# Mutations at the interface of a nanobody and a DUF3291 protein

An exposed helix that mixes acidic and hydrophobic side chains poses a chemical problem: a binder must cover the nonpolar surface without stranding nearby charges or backbone groups. Such a helix, with adjacent loops, forms the site on this target, a DUF3291 domain-containing protein from Actinomycetota. All structures and binding effects described here come from computation, not measurement.

Target sequence: MHVAHLNTSRALAPFDHPLMAGFVDSIARVNATADAAPGFVWRLDDDPDDSIADPVLLGDSLLLVNISVWTDVQALRSWVYGDAAHLEIMKRRHEWFEADDSEFTVPTVCWWVAEGHRPSVAEAEWALLHLRAHGPSETAFPLERAHPR

Starting nanobody sequence: QVQLVETGGGLVQAGGSLRLSCAASGRTFRKYVMAWFRQAPGTEREFVALILSVGITEYADSVKGRFVISRDNDKNMAYLQMNSLKSEDTAIYYCGAGNESRSILDILNGEPDYWGQGTQVTVSS

Structure prediction before any mutation:
């Protein structure tokens, strides 16, 4: 089993708005460090060949949709909490995203996937909704409360 | 670009079972959430069940434990096994499909990207 991870936060403006330029200009470089990290497997990226509308999480186009797959929770945690480029962008998150004091305290969700599986937005949304409805479980859990498999 | 055709509707006695089938055409069946909806006369169409390509399912409370949704990704088919049927299950049943790159809430709110023509299910008491 591998672990899938959705990172989402509500942007202060549409991603093509000048307010978001610092985030948009930085995110490719930050994602490249994750993609090179030990235990990285796969990332959902923009597919220029997909004629269907852009991904929308929870019907809200201001929500960041960042989905990745890792070999294990420790590999994911090592990058999330240890990568210098990632930590630098996190220090500036208030410039681009709403505060984390919303109705849920965890802007991420993790869930287990079979090796070779590439999660869809619908699957990640299901995991997020499950975490919100039931709290942390083996089905869906936040990164700080990883459940062993 | 997806066409959906339902079959398997008919008349059945209360307590009986019926299996609906939905044949999908198109290149990328695995990219779609498949779902069933129903509409009784004088009511709005309501969500019944959905199934993601990976096999994750959700059901309306009114059918939990009685209905089972399934899919065959190799045959481009979705199915609804309906058991312990009641007279209130009488409706036109519709197959729907929504792209998995979009919100699952669209499906739950009765707004899939594609619809079938429907098949009548009548449960006699």
């Amino acid at each position: 089993m591998h672990v899938a991870h959705l990172n989402t936060s509500r942007a202060l403006a549409p991603f093509d708005h000048p307010l978001m330029a610092g985030f948009v200009d930085s995110i490719a470089r930050v994602n490249a460090t994750a993609d090179a990290a030990p235990g990285f497997v796969w990332r959902l990226d923009d597919d220029p060949d997909d004629s269907i509308a852009d991904p929308v999480l929870l019907g809200d186009s201001l929500l960041l949709v960042n989905i990745s797959v890792w070999t294990d929770v420790q590999a994911l945690r090592s990058w999330v909490y240890g990568d210098a480029a990632h930590l630098e962008i996190m220090k500036r998150r208030h410039e681009w995203f709403e505060a984390d004091d919303s109705e849920f305290t965890v802007p991420t969700v993790c869930w287990w996937v079979a090796e070779g599986h590439r999660p869809s937005v619908a699957e990640a949304e299901w995991a997020l909704l499950h975490l919100r409805a039931h709290g942390p479980s083996e089905t869906a859990f936040p990164l700080e409360r990883a459940h062993p498999r | 670009q997806v066409q959906l055709v339902e079959t398997g509707g008919g008349l059945v006695q209360a307590g009986g079972s019926l299996r609906l089938s939905c044949a999908a055409s198109g290149r990328t069946f695995r990219k779609y959430v498949m779902a069933w909806f129903r509409q009784a006369p004088g009511t709005e169409r309501e969500f019944v069940a959905l199934i993601l390509s990976v096999g994750i399912t959700e059901y309306a409370d009114s059918v939990k434990g009685r209905f089972v949704i399934s899919r065959d990704n190799d045959k481009n088919m979705a199915y609804l096994q309906m058991n312990s049927l009641k007279s209130e299950d009488t409706a036109i049943y519709y197959c729907g499909a929504g792209n998995e790159s979009r919100s699952i809430l669209d499906i739950l709110n009765g707004e899939p990207d594609y619809w079938g023509q429907g098949t009548q299910v009548t449960v006699s008491s």

Residues are numbered sequentially along each chain, not by an antibody scheme. The nanobody's CDR2 lies against target His117, Ala122, Glu123 and Trp126, while CDR3 bridges the helix and the loop bearing target Val56 and Leu58. Each design is compared with its parent, the best design up to that point.

## CDR3 between helix and loop

S103H replaces a CDR3 serine that hydrogen-bonds to target Glu125, pairs backbones with target Val56 and rests against target Leu58. The design ranks far worse. No reliable binding mode emerges, and a ring may be too large for a position so close to both helix and loop.

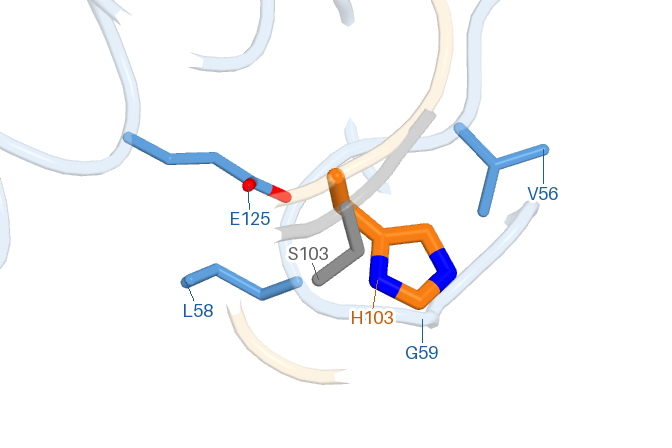
S103H near target Val56, Leu58, Gly59 and Glu125, with the old side chain gray, the new one orange and target residues blue. Only one of the repeated predictions is pictured each time, with dashes for its possible hydrogen bonds; a bond that most other predictions lack is treated as absent in the text.

R102W changes a binder arginine that only grazes target Val56 and Ala122. Binding is predicted to be weaker. The variant has no dependable placement, and the arginine's sparse contacts do not explain the loss, although its charge may suit this acidic target.

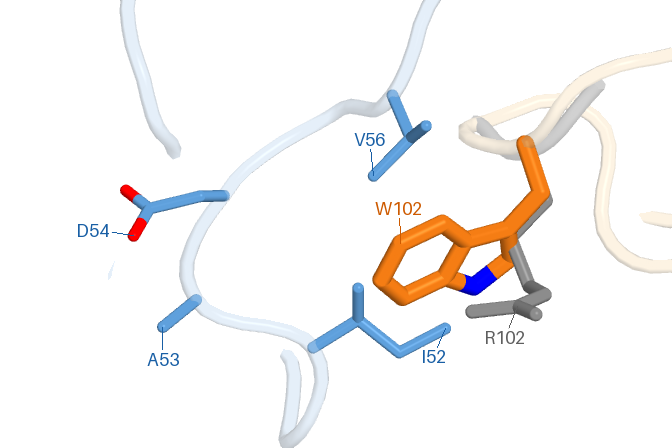
R102W near target Ile52, Ala53, Asp54 and Val56.

Binder Ile104 lies against target Glu125 and hydrogen-bonds to it through the backbone. Its mutation, I104K, is predicted to be severely damaging. Lysine could in principle pair with the glutamate, but the complex becomes uncertain, suggesting that branched, nonpolar bulk matters more here.

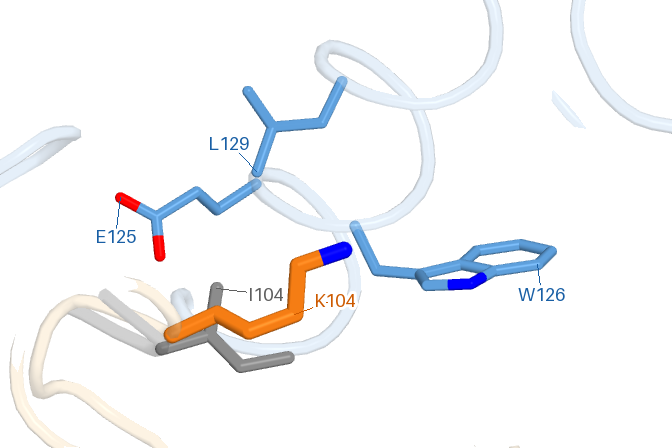
I104K laid onto the parent's pose, beside target Glu125, Trp126 and Leu129.

N99D/E100W alters two CDR3 neighbors. Asn99 touches target Ile52, while Glu100 hydrogen-bonds to target Ser120, contacts it and Ala122, and pairs backbones with Val121 and Ala122. The design ranks worse and lacks a well-defined orientation. Tryptophan might crowd the start of the helix, or aspartate might repel nearby acids, but the effects cannot be separated. The starting design remains the parent.

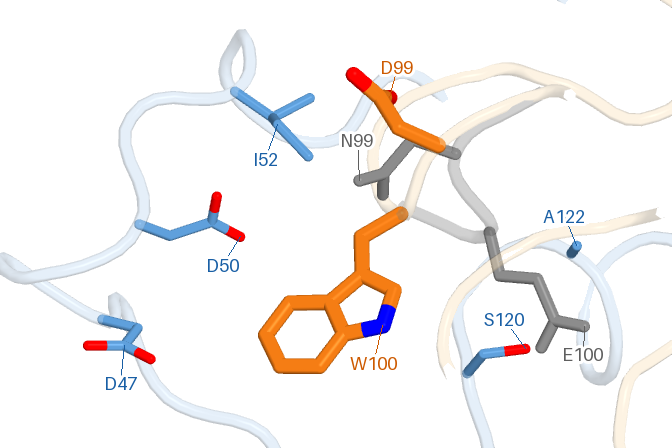
N99D/E100W laid onto the parent's pose, near target Asp47, Asp50, Ile52, Ser120 and Ala122.

## CDR1 and the CDR3 backbone contacts

Y32L replaces a CDR1 tyrosine that has no persistent contact with the target. Predicted binding is essentially unchanged, and the mutation is not kept. Leucine also stays clear of the target, which probably explains the indifference, though binder Ile104 adds contacts with target Ala122 and Trp126.

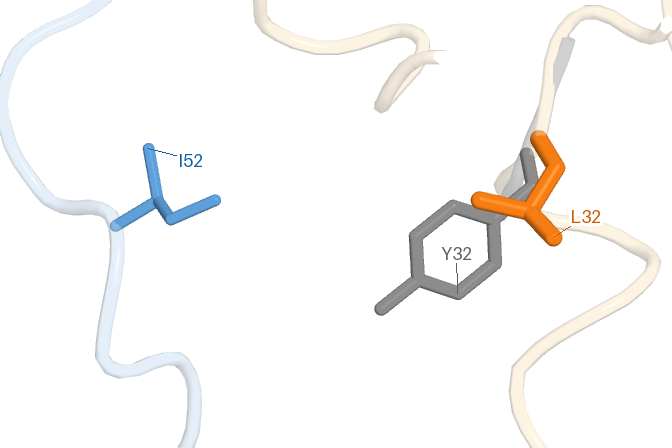
Y32L with target Ile52.

E100D removes one methylene from the binder glutamate that hydrogen-bonds to target Ser120. This design is predicted to bind more tightly and becomes the parent. Asp100 loses that bond but still touches Ser120 and pairs backbones with target Val121 and Ala122. Binder Ser101 gains a backbone bond to target Val56, and binder Ile104 reaches target Ala122 and Trp126. The shorter side chain may help CDR3 settle in this context, although the same Ile104 contacts bring no benefit with Y32L.

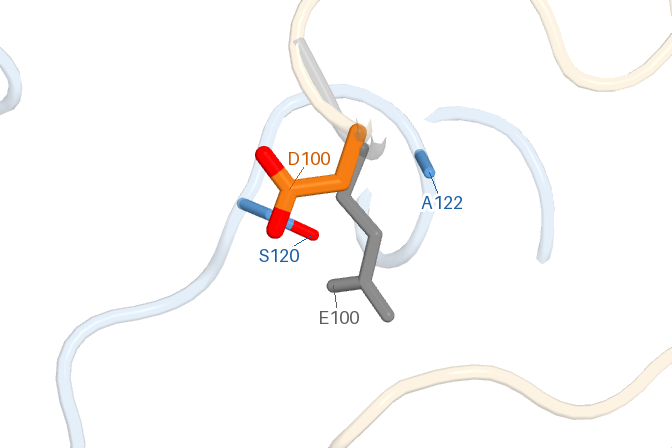
E100D beside target Ser120 and Ala122.

S103H is next applied to the Asp100 parent, again replacing the serine between the target's Val56 loop and Glu125. The mutation is computed to be strongly unfavorable. The nanobody cannot be placed with confidence, so shortening residue 100 apparently makes no room for histidine.

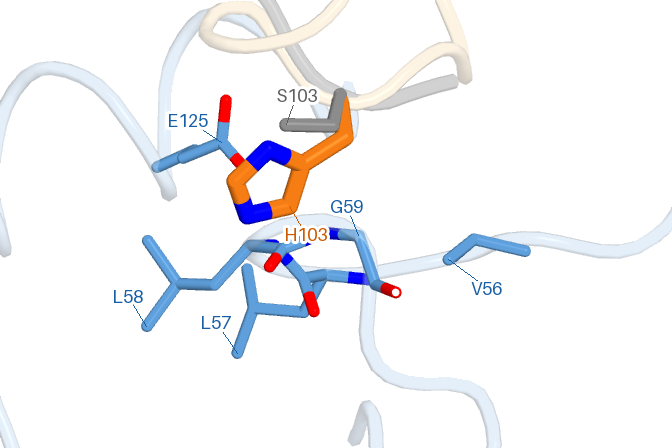
S103H laid onto the parent's pose, near target Val56, Leu57, Leu58, Gly59 and Glu125.

In the same parent, R102W removes an arginine that brushes target Ala53, Val56 and Ala122. The design is predicted to bind far worse. Its placement is again unresolved, and the light contacts suggest an indirect role for arginine, perhaps in charge balance or loop shape.

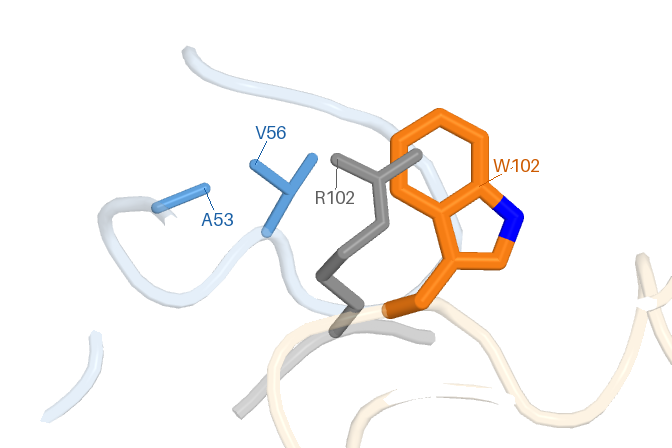
R102W beside target Ala53 and Val56.

N99L/S101P replaces binder Asn99, now only skimming target Ile52, and binder Ser101, which hydrogen-bonds to the backbones of target Ala53 and Val56. The pair ranks far worse, with no convincing binding mode. Proline removes both a hydroxyl and a backbone NH and could distort CDR3, but leucine may share responsibility.

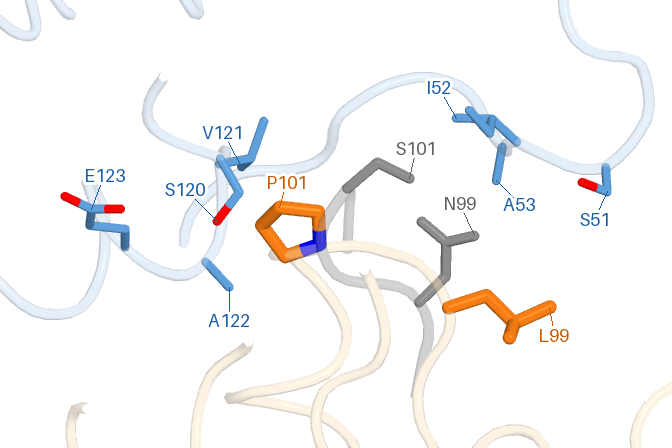
N99L/S101P laid onto the parent's pose, near target Ser51 to Ala53 and Ser120 to Glu123.

## CDR2 around target Trp126

I56N puts an amide in place of a CDR2 isoleucine that rests on target Trp126. The mutation is predicted to be advantageous and is carried forward. Asn56 still contacts the ring, while binder Leu52 gains contact with it and binder Val54 with target Glu123. Binder Glu58 stops packing against Trp126, and binder Ser101 loses its backbone bond to target Val56. A less bulky, polar residue may let CDR2 seat better on the helix.

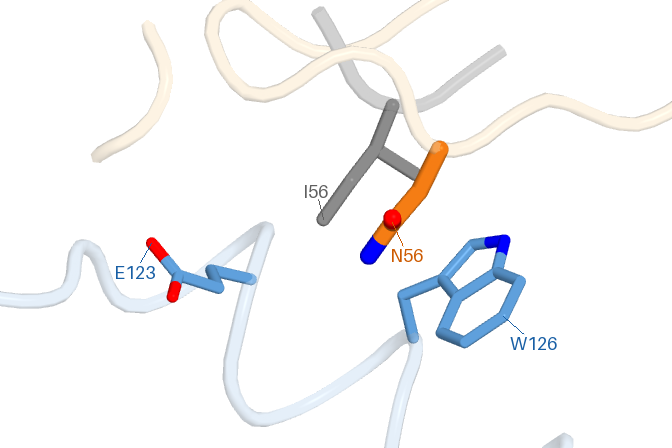
I56N beside target Glu123 and Trp126.

E58M/I107L changes CDR2 Glu58, which hydrogen-bonds to target Trp126, and CDR3 Ile107, which makes no lasting target contact. The design is predicted to bind better and becomes the parent with both mutations. Met58 lies against target Trp126 and Leu129, while Leu107 stays off the interface. Trading a charge for a flexible nonpolar chain plausibly suits this hydrophobic patch, but neither mutation is tested alone.

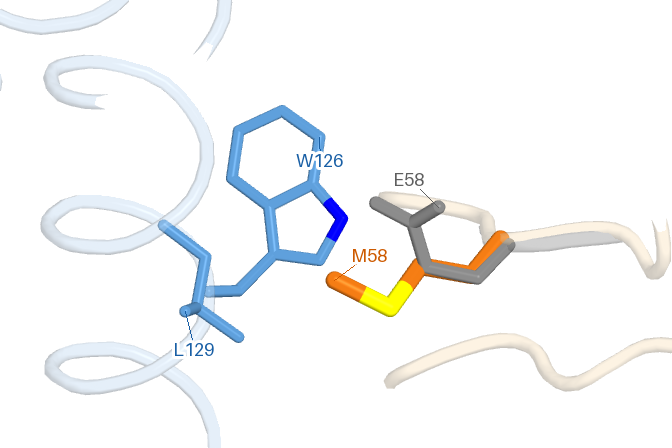
E58M beside target Trp126 and Leu129.

## The partners of target Glu125, Trp126 and Ser120

With CDR2 altered, S103H now replaces a binder serine whose one steady contact is the hydrogen bond to target Glu125. Binding is predicted to be much weaker. Histidine lies against target Val56, Leu58 and Gly59 and makes no bond to the glutamate. Extra contact with the loop apparently cannot make up for a small, well-placed hydroxyl.

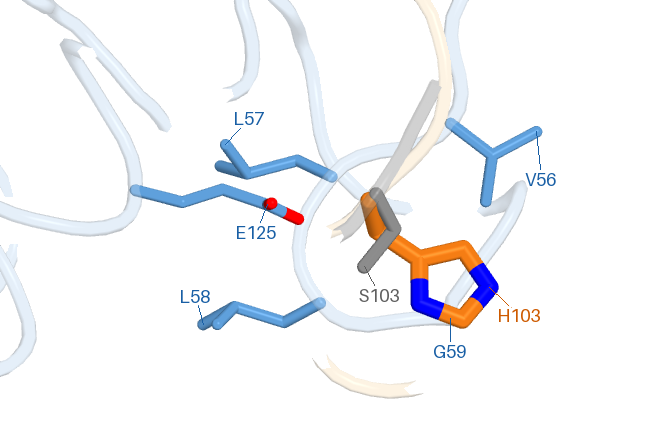
S103H near target Val56, Leu57, Leu58, Gly59 and Glu125.

S103H/D106L combines removal of that hydroxyl with mutation of a binder aspartate that has no regular target contact. The design ranks worse than the parent, though by less than S103H alone. His103 again meets the target loop instead of Glu125, and Leu106 makes no steady contact. D106L may soften the penalty, perhaps by removing negative charge, but the contacts do not show how.

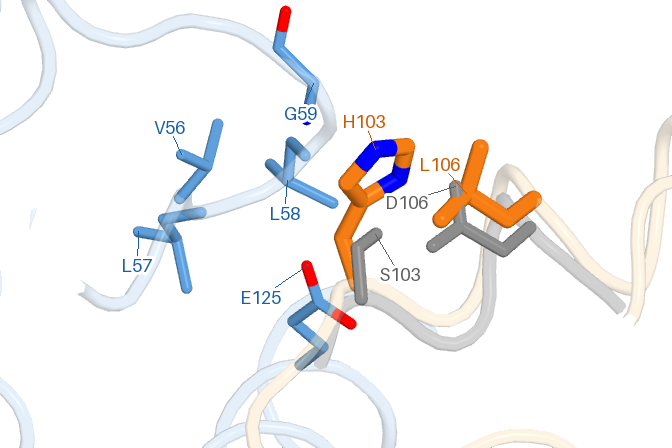
S103H/D106L near target Val56, Leu57, Leu58, Gly59 and Glu125.

CDR2 Thr57 hydrogen-bonds to target Trp126 through its backbone. T57L is predicted to be tolerated without a gain, so threonine stays. Leucine preserves the bond, as expected for an interaction that does not use the side chain.

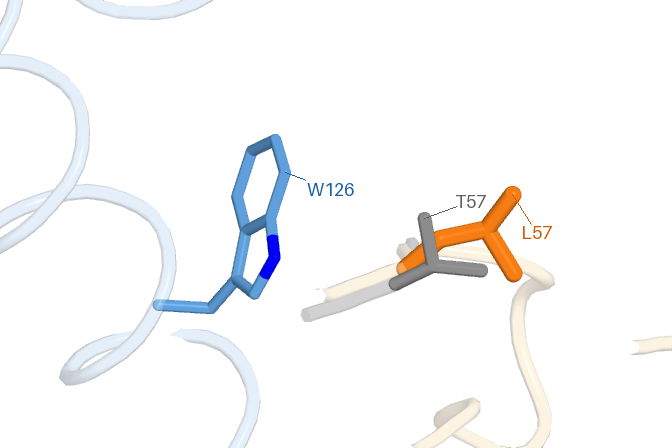
T57L beside target Trp126.

S101G/S103D replaces both CDR3 serines: Ser101 lightly touches target Pro55 and Val121, and Ser103 bonds to target Glu125. The combination is computed to be highly unfavorable and yields no reliable complex. Aspartate would face a like charge and glycine could loosen the loop, so either may contribute.

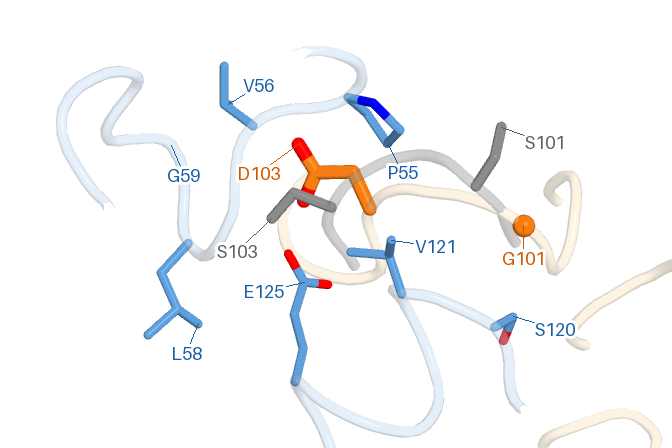
S101G/S103D near target Pro55, Val56, Leu58, Gly59, Ser120, Val121 and Glu125.

D100G/S101P changes the binder aspartate that touches target Ser120 and pairs backbones with Val121 and Ala122, together with the lightly engaged serine beside it. The design ranks far worse. The nanobody shifts, with Gly100 now pairing backbones with target Ala53 and Pro101 with target Val56. Together, the mutations probably reshape CDR3 enough to forfeit its hold on the start of the helix.

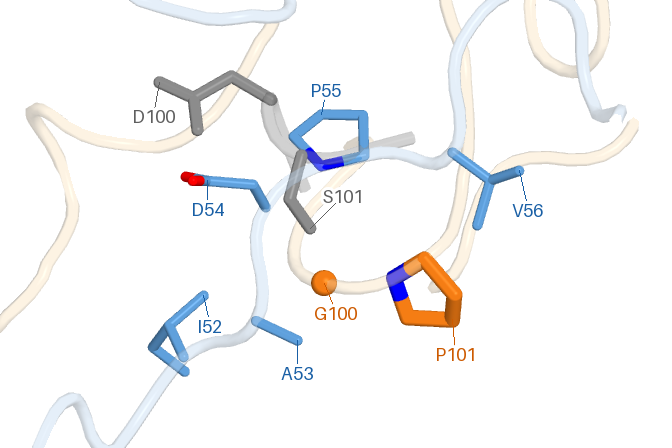
D100G/S101P with the parent laid onto the new pose, near target Ile52, Ala53, Asp54, Pro55 and Val56.

D100E restores the original glutamate at the binder position facing target Ser120, Val121 and Ala122. The design ranks about level with the parent, which is retained. Glu100 recovers the hydrogen bond to Ser120 and both touches and pairs backbones with Ala122, but loses the pairing with Val121. These changes may offset each other, and aspartate's earlier advantage seems to depend on the rest of the interface.

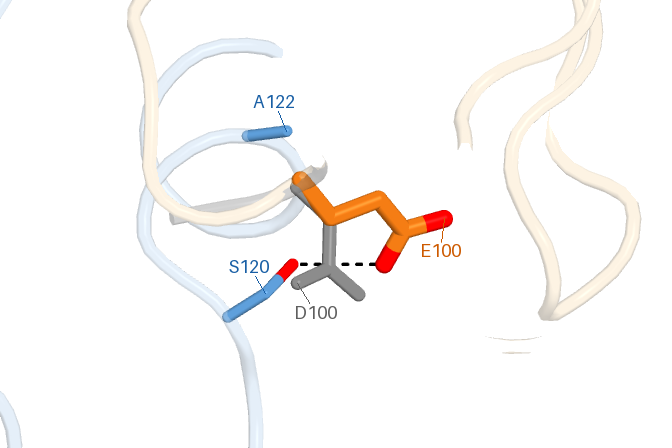
D100E beside target Ser120 and Ala122.

## The resulting complex

The best design carries I56N/E58M/E100D/I107L and ranks far better than the start. Its predicted interface is of moderate confidence.

Final nanobody sequence: QVQLVETGGGLVQAGGSLRLSCAASGRTFRKYVMAWFRQAPGTEREFVALILSVGNTMYADSVKGRFVISRDNDKNMAYLQMNSLKSEDTAIYYCGAGNDSRSILDLLNGEPDYWGQGTQVTVSS

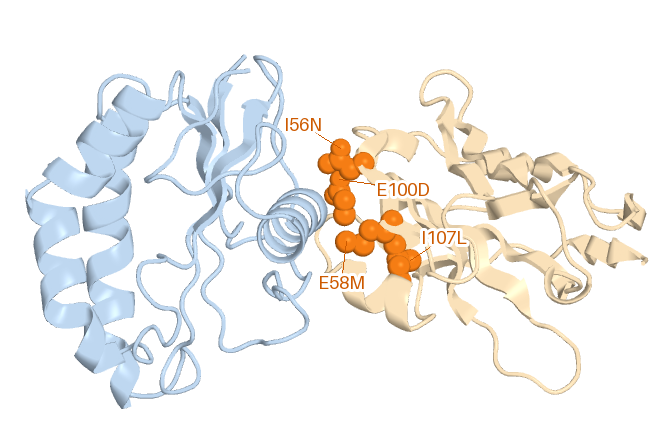
The whole final complex, with the target pale blue, the nanobody pale orange and side chains that differ from the start as orange spheres.

## What the target wants from a binder

The predictions favor a binder that surrounds target Trp126 and covers Leu129. Binder Leu52, Met58 and Ile104 supply nonpolar surface, Asn56 is preferred to isoleucine, and position 57 contributes its backbone with either threonine or leucine. Binder Val54 and Leu105 extend the contact to target Glu123 and Leu58, respectively.

In CDR3, the predictions favor aspartate or glutamate at 100, whose backbone meets the start of the target helix, a small hydroxyl at 103 for target Glu125, and a branched hydrophobic residue at 104. They disfavor histidine at 103, lysine at 104 and tryptophan in place of Arg102. Glycine or proline at 101, glycine or tryptophan at 100, aspartate at 103, and aspartate or leucine at 99 also warrant caution, although each appears only in an unfavorable pair.